# Reading a nanobody interface on a response regulatory domain

Target, a response regulatory domain-containing protein (possibly just one domain of it): MVPQRVIIVEDEYLVALDVEAVLQSMGVETVVIATTLAQAKQAVEDNGADCVLLDVSLSDGKSYDFARRLGSQGIPFGFVSGYGDTTGFPDDLVEAPLLGKPFGENDVIDFVLDLVSAREKAVKE

Starting binder, a 115-residue nanobody: QLQLVESGGGLVQAGGSMRLSCAASRNIDYYSPGWHRQAPGKQRELVAKIFGRTTNYADSVKGRFTISRDNTKNTVYLQMNSLKVEDTAVYYCAAYLLFTGESYWGQGTQVTVSS

Folding the sequences together gives this model.
Amino acid sequence: MVPQRVIIVEDEYLVALDVEAVLQSMGVETVVIATTLAQAKQAVEDNGADCVLLDVSLSDGKSYDFARRLGSQGIPFGFVSGYGDTTGFPDDLVEAPLLGKPFGENDVIDFVLDLVSAREKAVKE
Amino acid sequence: QLQLVESGGGLVQAGGSMRLSCAASRNIDYYSPGWHRQAPGKQRELVAKIFGRTTNYADSVKGRFTISRDNTKNTVYLQMNSLKVEDTAVYYCAAYLLFTGESYWGQGTQVTVSS
């Protein structure tokens, strides 16, 4: 099922635009780009999210605490990172979903659909 | 509560292959399972993880190890090829629960690679 509202938290704006285009092409109704954690927090407070895609490092800090907050709110999220591994992640986040760069359009689509599907299955449990 | 049980460890010659299995006590479709290892005197490190169709590997094992899952059996696998002495460690199965950020861990299975 295609999510209706996705937040992209990414300070590399051209990367965020590429991901936004993919999400729009798959039928996501609302895509929000946040280039800082402060913007991302506000976007979630404003209207929530069906899924959040997080870079690890932004200009105003690491996204780890924000990710923990999303988890506690039951909002599906995954990291997007240029390293493709969890070097330097806190122990409680090393297992979190991670999409490594470089990635193609289908990788983004699959990742987002898998995040939403996991939430749907967990709710039924 | 999710329970994870590893099997398949043991002694293997360098250059050999071994497959680890991790049986989950319930459906793991919405978990992000992975394999970790801890060598003597070292910190535990992530070896491989899988979430849906997305996999991630430590650089030290890329091209040699493959993680996979069979959701009909609630089982996660780690295929280890071209084993080296430095792969000797206790291997742990773990699963990350997306919504809480909690991880669940197995007891571990010993893998020993002899030269």
């Amino acid at each position: 099922m295609v999510p209706q509202r996705v937040i992209i938290v990414e300070d590399e704006y051209l990367v965020a635009l590429d991901v936004e285009a993919v999400l729009q092409s798959m039928g996501v109704e609302t895509v929000v780009i946040a280039t800082t954690l402060a913007q991302a927090k506000q976007a979630v407070e404003d209207n929530g999210a069906d899924c959040v895609l997080l870079d690890v490092s932004l200009s105003d800090g690491k996204s780890y605490d924000f990710a923990r907050r999303l988890g506690s709110q039951g909002i599906p999220f995954g990291f997007v990172s240029g390293y493709g591994d969890t070097t330097g992640f806190p122990d409680d986040l090393v297992e979190a979903p991670l999409l490594g760069k470089p990635f193609g359009e289908n990788d983004v689509i699959d990742f987002v659909l898998d995040l939403v599907s996991a939430r749907e299955k967990a709710v039924k449990e | 509560q999710l329970q994870l049980v590893e099997s398949g460890g043991g002694l293997v010659q360098a250059g050999g292959s071994m497959r680890l299995s991790c049986a989950a006590s319930r459906n793991i479709d919405y978990y992000s399972p992975g394999w970790h290892r801890q060598a003597p005197g070292k910190q535990r490190e992530l070896v491989a993880k899988i979430f849906g169709r997305t996999t991630n590997y430590a650089d030290s094992v890329k091209g040699r190890f493959t993680i996979s899952r069979d959701n009909t059996k609630n089982t996660v696998y780690l295929q280890m090829n071209s084993l080296k002495v430095e792969d000797t460690a206790v291997y742990y199965c773990a699963a990350y629960l997306l919504f809480t950020g909690e991880s669940y861990w197995g007891q571990g299975t010993q893998v020993t690679v002899s030269s």

The site spans the target's loop around V94 to P97, the strand that follows, and the helix running through D110 to K121. The binder's CDR2 lies across all three, with CDR1 near the helix end and CDR3 and framework residues beside the loop. Numbering is sequential along each chain and follows no antibody scheme.

All structures and binding outcomes here are predicted, not measured. Each mutant is compared with its parent, the best design so far.

## CDR2 and the centre of the site

Q: Binder F51 nestles among target P97, F111, D114, L115 and A118. Does F51I reduce predicted affinity?

A: Yes, predicted affinity falls sharply, and the parent stays. The mutant has no reliable pose from which to read contacts. A shorter, branched side chain probably cannot fill this largely nonpolar patch as the ring does.

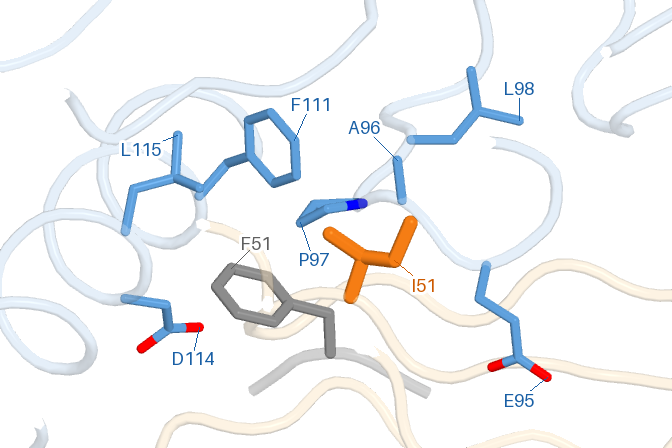
F51I laid onto the parent's pose, with the old side chain gray, the new one orange, and target residues including P97, F111 and L115 blue. Each close-up shows one of several predicted models, with close polar atoms joined by dashes; the discussion ignores those that don't recur across predictions.

Q: Binder K49 hydrogen-bonds to the backbone of target V94 and A96 and lies against E95. Does K49E make the binder stick better?

A: No, modelled binding is far worse, and no dependable pose emerges. Glutamate cannot donate hydrogen bonds to backbone carbonyls, and target E95 may repel it.

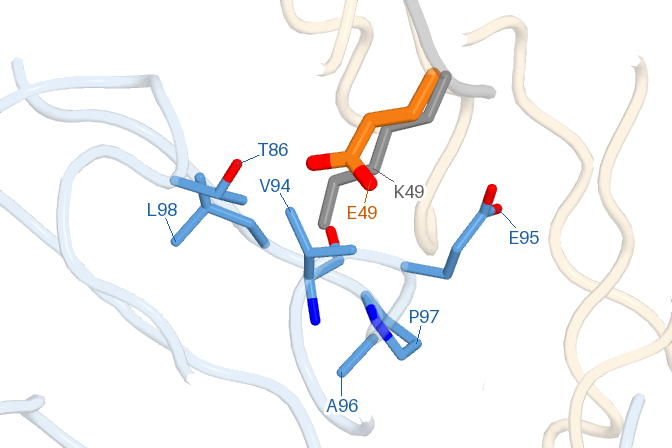
K49E laid onto the parent's pose beside target V94, E95 and A96.

Q: K49L puts an uncharged side chain in place of that same backbone-bonding lysine. Does it weaken or strengthen binding?

A: It greatly weakens predicted binding, again leaving the pose uncertain. Repulsion therefore seems an incomplete explanation, since both replacements remove the amino group that grips the target loop.

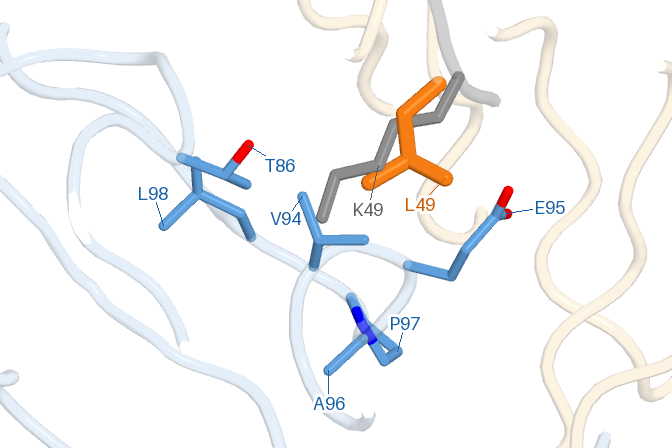
K49L laid onto the parent's pose near target V94, E95 and A96.

Q: Binder N56 hydrogen-bonds to the backbone of target G84 and L98, and also rests against that leucine. Does binding get worse or better with N56T?

A: Much worse, the prediction suggests, with no trustworthy placement of the binder. Threonine is polar too, but probably lacks the reach and geometry with which the amide bridges these stretches of backbone.

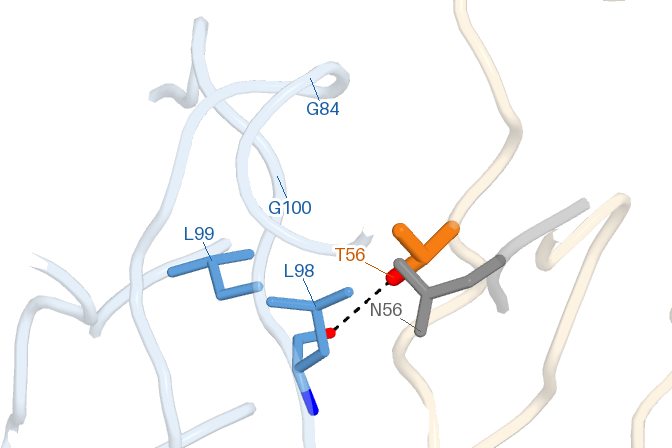
N56T with target G84, L98, L99 and G100.

Q: Binder R53 forms salt bridges with target D110 and D114, plus hydrogen bonds involving backbone atoms. Does R53K leave the target bound more firmly?

A: No, about as firmly in the model, so the parent is kept. Lysine retains the D110 salt bridge and the bond from its own backbone to D114, but loses the D114 salt bridge and the bond to D110's backbone. A positive charge near these target acids may be enough.

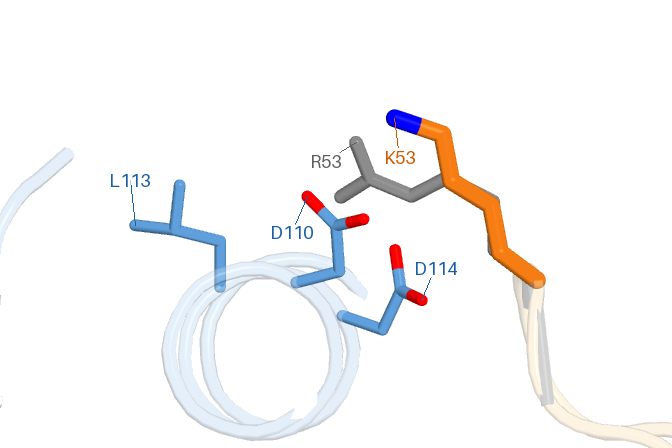
R53K with target D110, L113 and D114.

## CDR1 and the neighbouring loops

Q: Binder D29, in CDR1, only grazes target K121. Does D29Y reduce affinity?

A: Yes, computed affinity drops, even though the tyrosine hydrogen-bonds to target S117 and leans on K121. These new contacts do not explain the result, although losing a negative charge near the lysine may contribute.

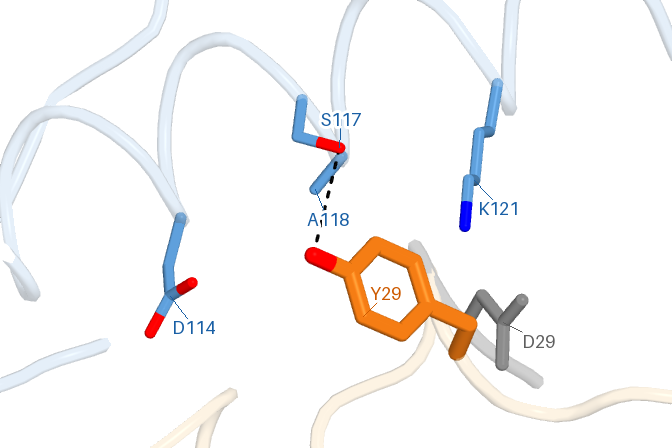
D29Y with target S117, A118 and K121.

Q: F51Y adds a hydroxyl to the binder's CDR2 ring that sits among target P97, F111 and L115. Does it improve binding?

A: No, predicted binding is far worse, with no credible pose. Burying a hydroxyl here is probably costly. Together with F51I, this suggests that the patch needs both the shape and the nonpolar character of phenylalanine.

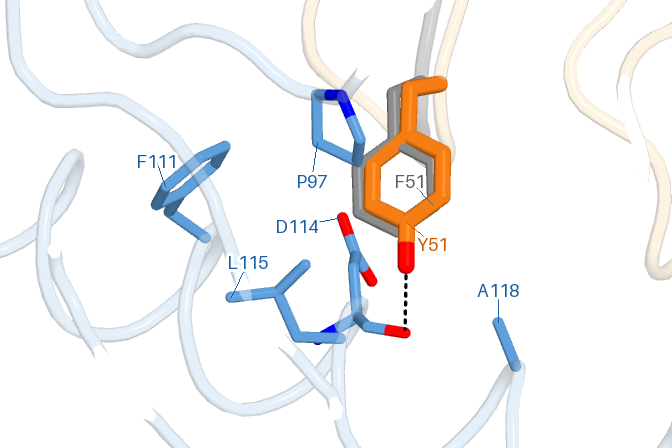
F51Y with target P97, F111, D114, L115 and A118.

Q: Binder P33, in CDR1, makes no lasting contact with the target. Does P33V weaken or strengthen binding?

A: It greatly strengthens predicted binding, and this mutant becomes the parent. Valine makes no lasting contact either, so the cause appears indirect. Replacing proline restores a backbone NH and relaxes a conformational restriction, which may help position nearby binder residues.

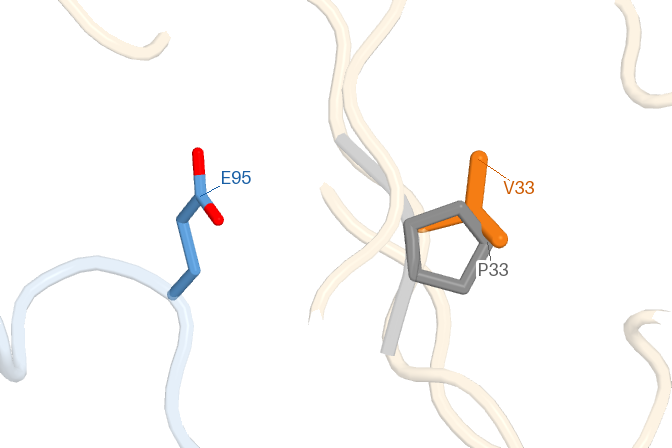
P33V with target E95.

Q: In this parent, binder F99 of CDR3 touches target G74, P76, A118, R119 and A122. Is binding worse or better with F99L?

A: Most likely neither: the prediction is about the same, and F99 stays. Leucine keeps only the contact with target A122, while binder Y96 picks up target P97. The ring's broad coverage may be dispensable, or its loss may be offset.

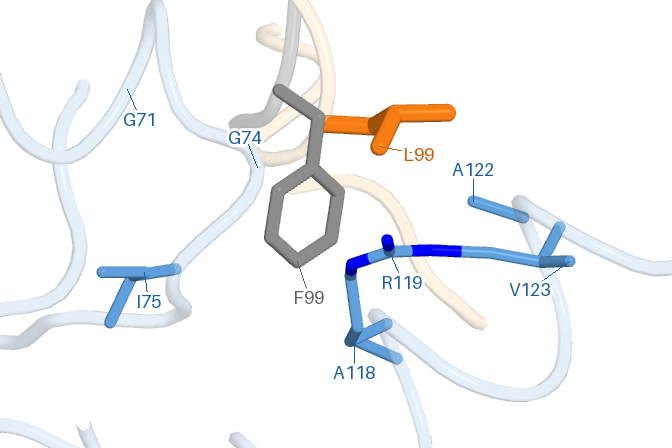
F99L with target G74, A118, R119 and A122.

Q: Binder Y30 lies along target A118, K121, A122 and E125, and hydrogen-bonds to E125. Does Y30N hold the target more firmly?

A: No, less firmly, as modelled. Asparagine reaches only target A118 and K121. A small polar group is probably a poor cover for this alanine-bearing helix face.

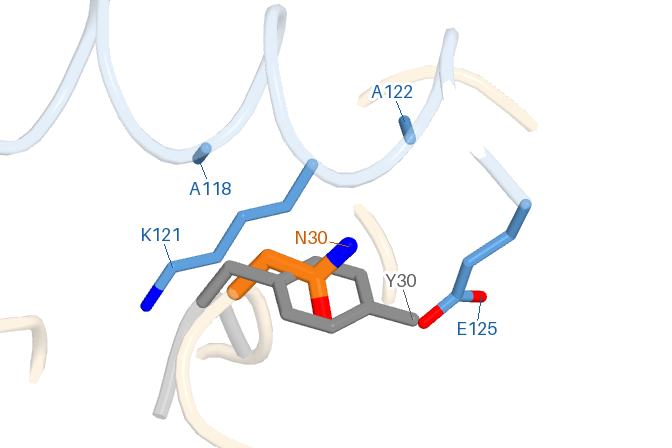
Y30N with target A118, K121, A122 and E125.

Q: Y30I swaps the same helix-facing tyrosine for a branched hydrocarbon. Does it reduce affinity?

A: No, expected affinity is roughly unchanged, and the parent stands. Isoleucine touches target A118, K121 and A122 but loses E125. Nonpolar contact extending to A122 seems to matter more than aromaticity.

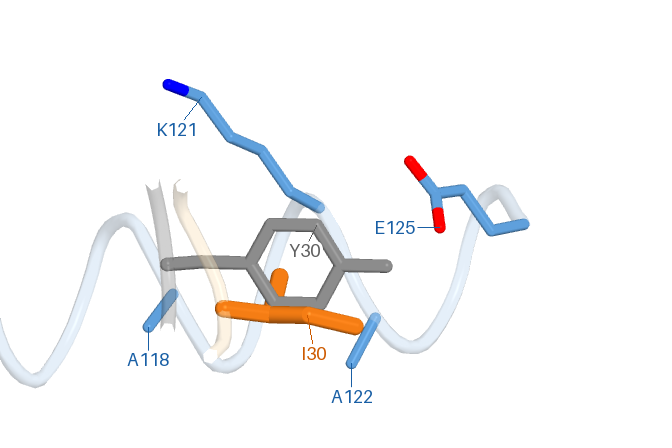
Y30I with target A118, K121, A122 and E125.

Q: Y30F removes the binder hydroxyl that bonds to target E125. Does the mutant stick better?

A: No, computed binding stays about where it was, so Y30 remains. Phenylalanine covers target A118, K121 and A122, supporting the inference that the E125 hydrogen bond adds little.

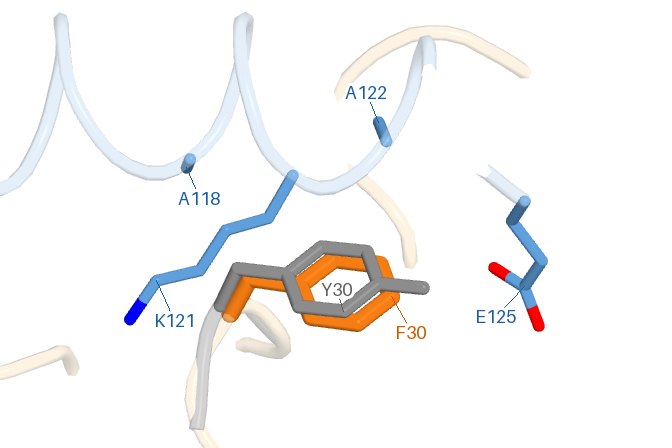
Y30F with target A118, K121, A122 and E125.

Q: Back in CDR2, binder N56 bridges the backbone of target G84 and L98. Does N56Y weaken or strengthen binding?

A: It weakens predicted binding severely. Tyrosine rests against target T86, L98 and G100 without the old hydrogen bonds. Other contacts shift: binder S32 meets target P97, binder G34 bonds through its backbone to target E95, and binder H36 replaces L46 against target V94. Binder D59 also leaves the like-charged target D85. As with N56T, losing the amide bridge is the likely cost, and added bulk does not repay it.

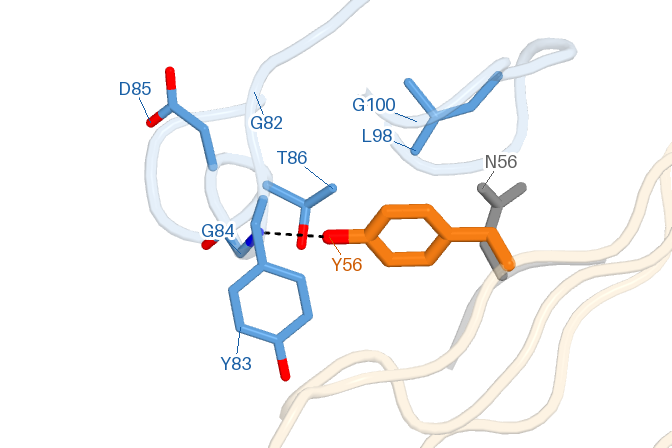
N56Y with target G84, T86, L98 and G100.

## CDR3 and the edges of the site

Q: Binder Y96 sits against target E95 and A96. Does binding get worse or better with Y96W?

A: Better, by prediction, and the edit joins P33V in the parent. Tryptophan keeps those contacts, adds target P97 and hydrogen-bonds to the backbone of target D92. The indole probably suits this loop by offering both a broader face and an NH donor.

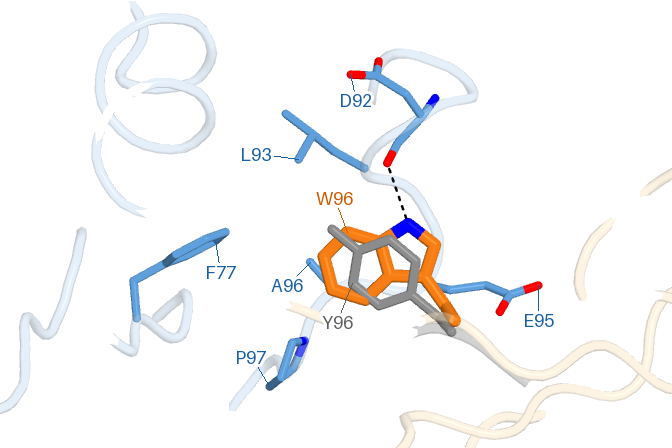
Y96W with target D92, E95, A96 and P97.

Q: Binder A94 just brushes target E95. Does A94R leave the target bound more firmly?

A: Yes, more firmly in the model, and this edit is carried forward too. Arginine forms salt bridges with target D91 and E95, lies along E95 and hydrogen-bonds to D91's backbone. Binder S32 now touches target E95, and binder W96 trades target P97 for L93. A long, positive side chain plausibly reaches acids that alanine cannot engage.

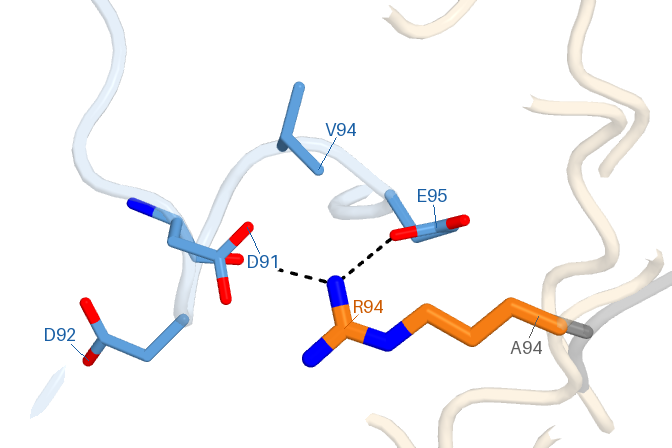
A94R with target D91, D92, V94 and E95.

Q: Binder F99 now contacts target G74, I75, P76, A118, R119 and A122. Does F99L reduce affinity in this parent?

A: No, predicted affinity holds about level, and the parent is unchanged. Leucine keeps target G74, I75, P76 and R119. Elsewhere, binder D29 loses a salt bridge with target K121, and binder W96 loses target L93. Again, a smaller hydrophobic residue seems adequate.

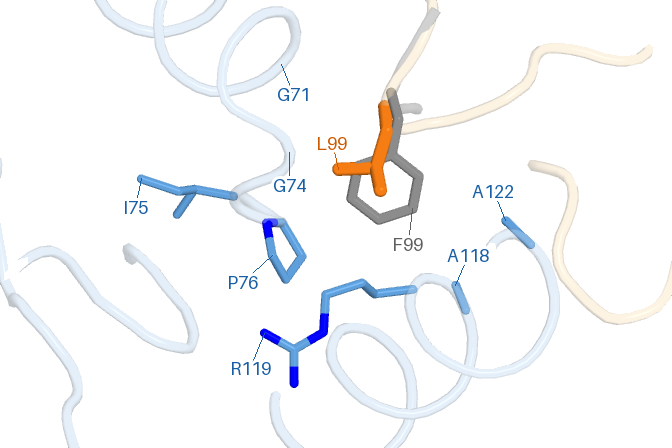
F99L with target G74, I75, P76 and R119.

Q: Binder L98 is tucked against target P76, F77 and P97. Does L98Y weaken or strengthen binding?

A: It weakens modelled binding. Tyrosine keeps those neighbours and reaches target L115, hydrogen-bonding to its backbone. However, binder R94 loses its salt bridge with target D91, and binder F99 loses target G74 and I75. The larger ring may push the rest of CDR3 out of place.

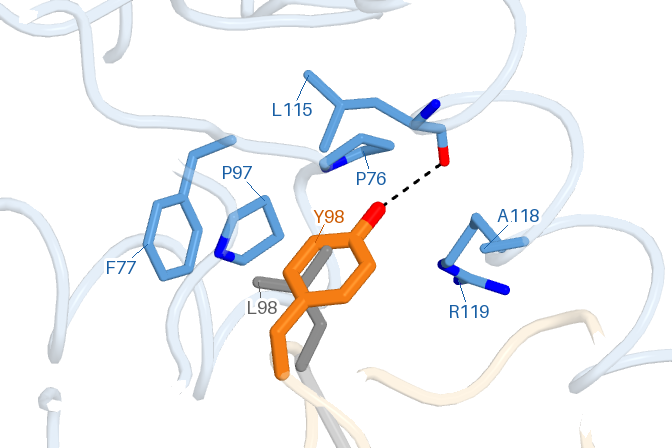
Binder L98Y with target P76, F77, P97 and L115.

Q: In CDR1, binder Y30 still lines target A118, K121, A122 and E125, with a hydrogen bond to E125. Does Y30F make this parent stick better?

A: No, predicted binding is much the same, and the edit is not kept. Phenylalanine touches all the same residues without the hydrogen bond, so the hydroxyl again looks optional.

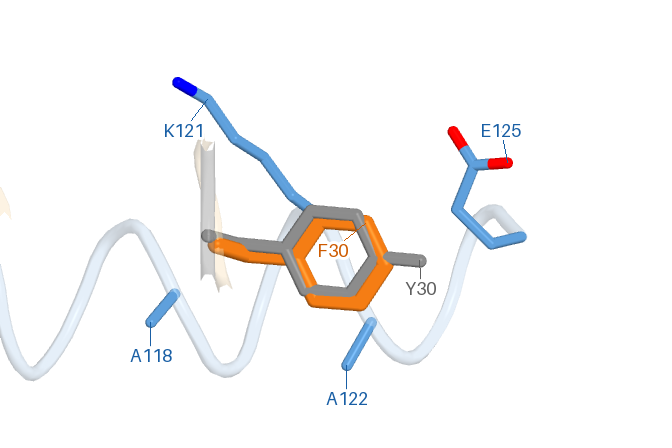
Y30F beside target A118, K121, A122 and E125.

## The whole interface

The best design overall carries P33V, Y96W and A94R. It is predicted to bind far better than the start, with a confidently modelled interface.

Final binder: QLQLVESGGGLVQAGGSMRLSCAASRNIDYYSVGWHRQAPGKQRELVAKIFGRTTNYADSVKGRFTISRDNTKNTVYLQMNSLKVEDTAVYYCRAWLLFTGESYWGQGTQVTVSS

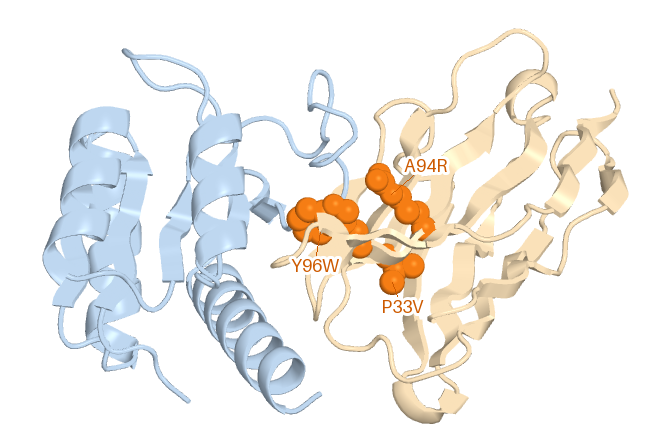
The final complex, with the target pale blue, the binder pale orange and the side chains that differ from the start as orange spheres.

## What this target wants from a binder

The predictions favor a precisely fitted CDR2. Binder F51 supplies a nonpolar ring between target P97 and the helix, while binder K49 and N56 hydrogen-bond to the target's backbone. Every replacement tried at these positions sharply lowers predicted binding. Binder position 53 is more forgiving, accepting lysine as well as arginine.

Facing the target's acidic loop from D91 to E95, the predictions favor arginine at binder position 94 and tryptophan at 96. They also strongly favor valine over proline at binder position 33, probably through the binder's own conformation. Binder position 30 appears to need a sizeable, mostly nonpolar side chain, and position 99 takes either phenylalanine or leucine.

The models argue against a small polar residue at binder position 30 and against tyrosine at 29, 51, 56 or 98. At 29, 56 and 98, tyrosine makes new contacts yet lowers predicted binding, so an added contact is best weighed against the charge, hydrogen bonds or neighbouring fit that it displaces.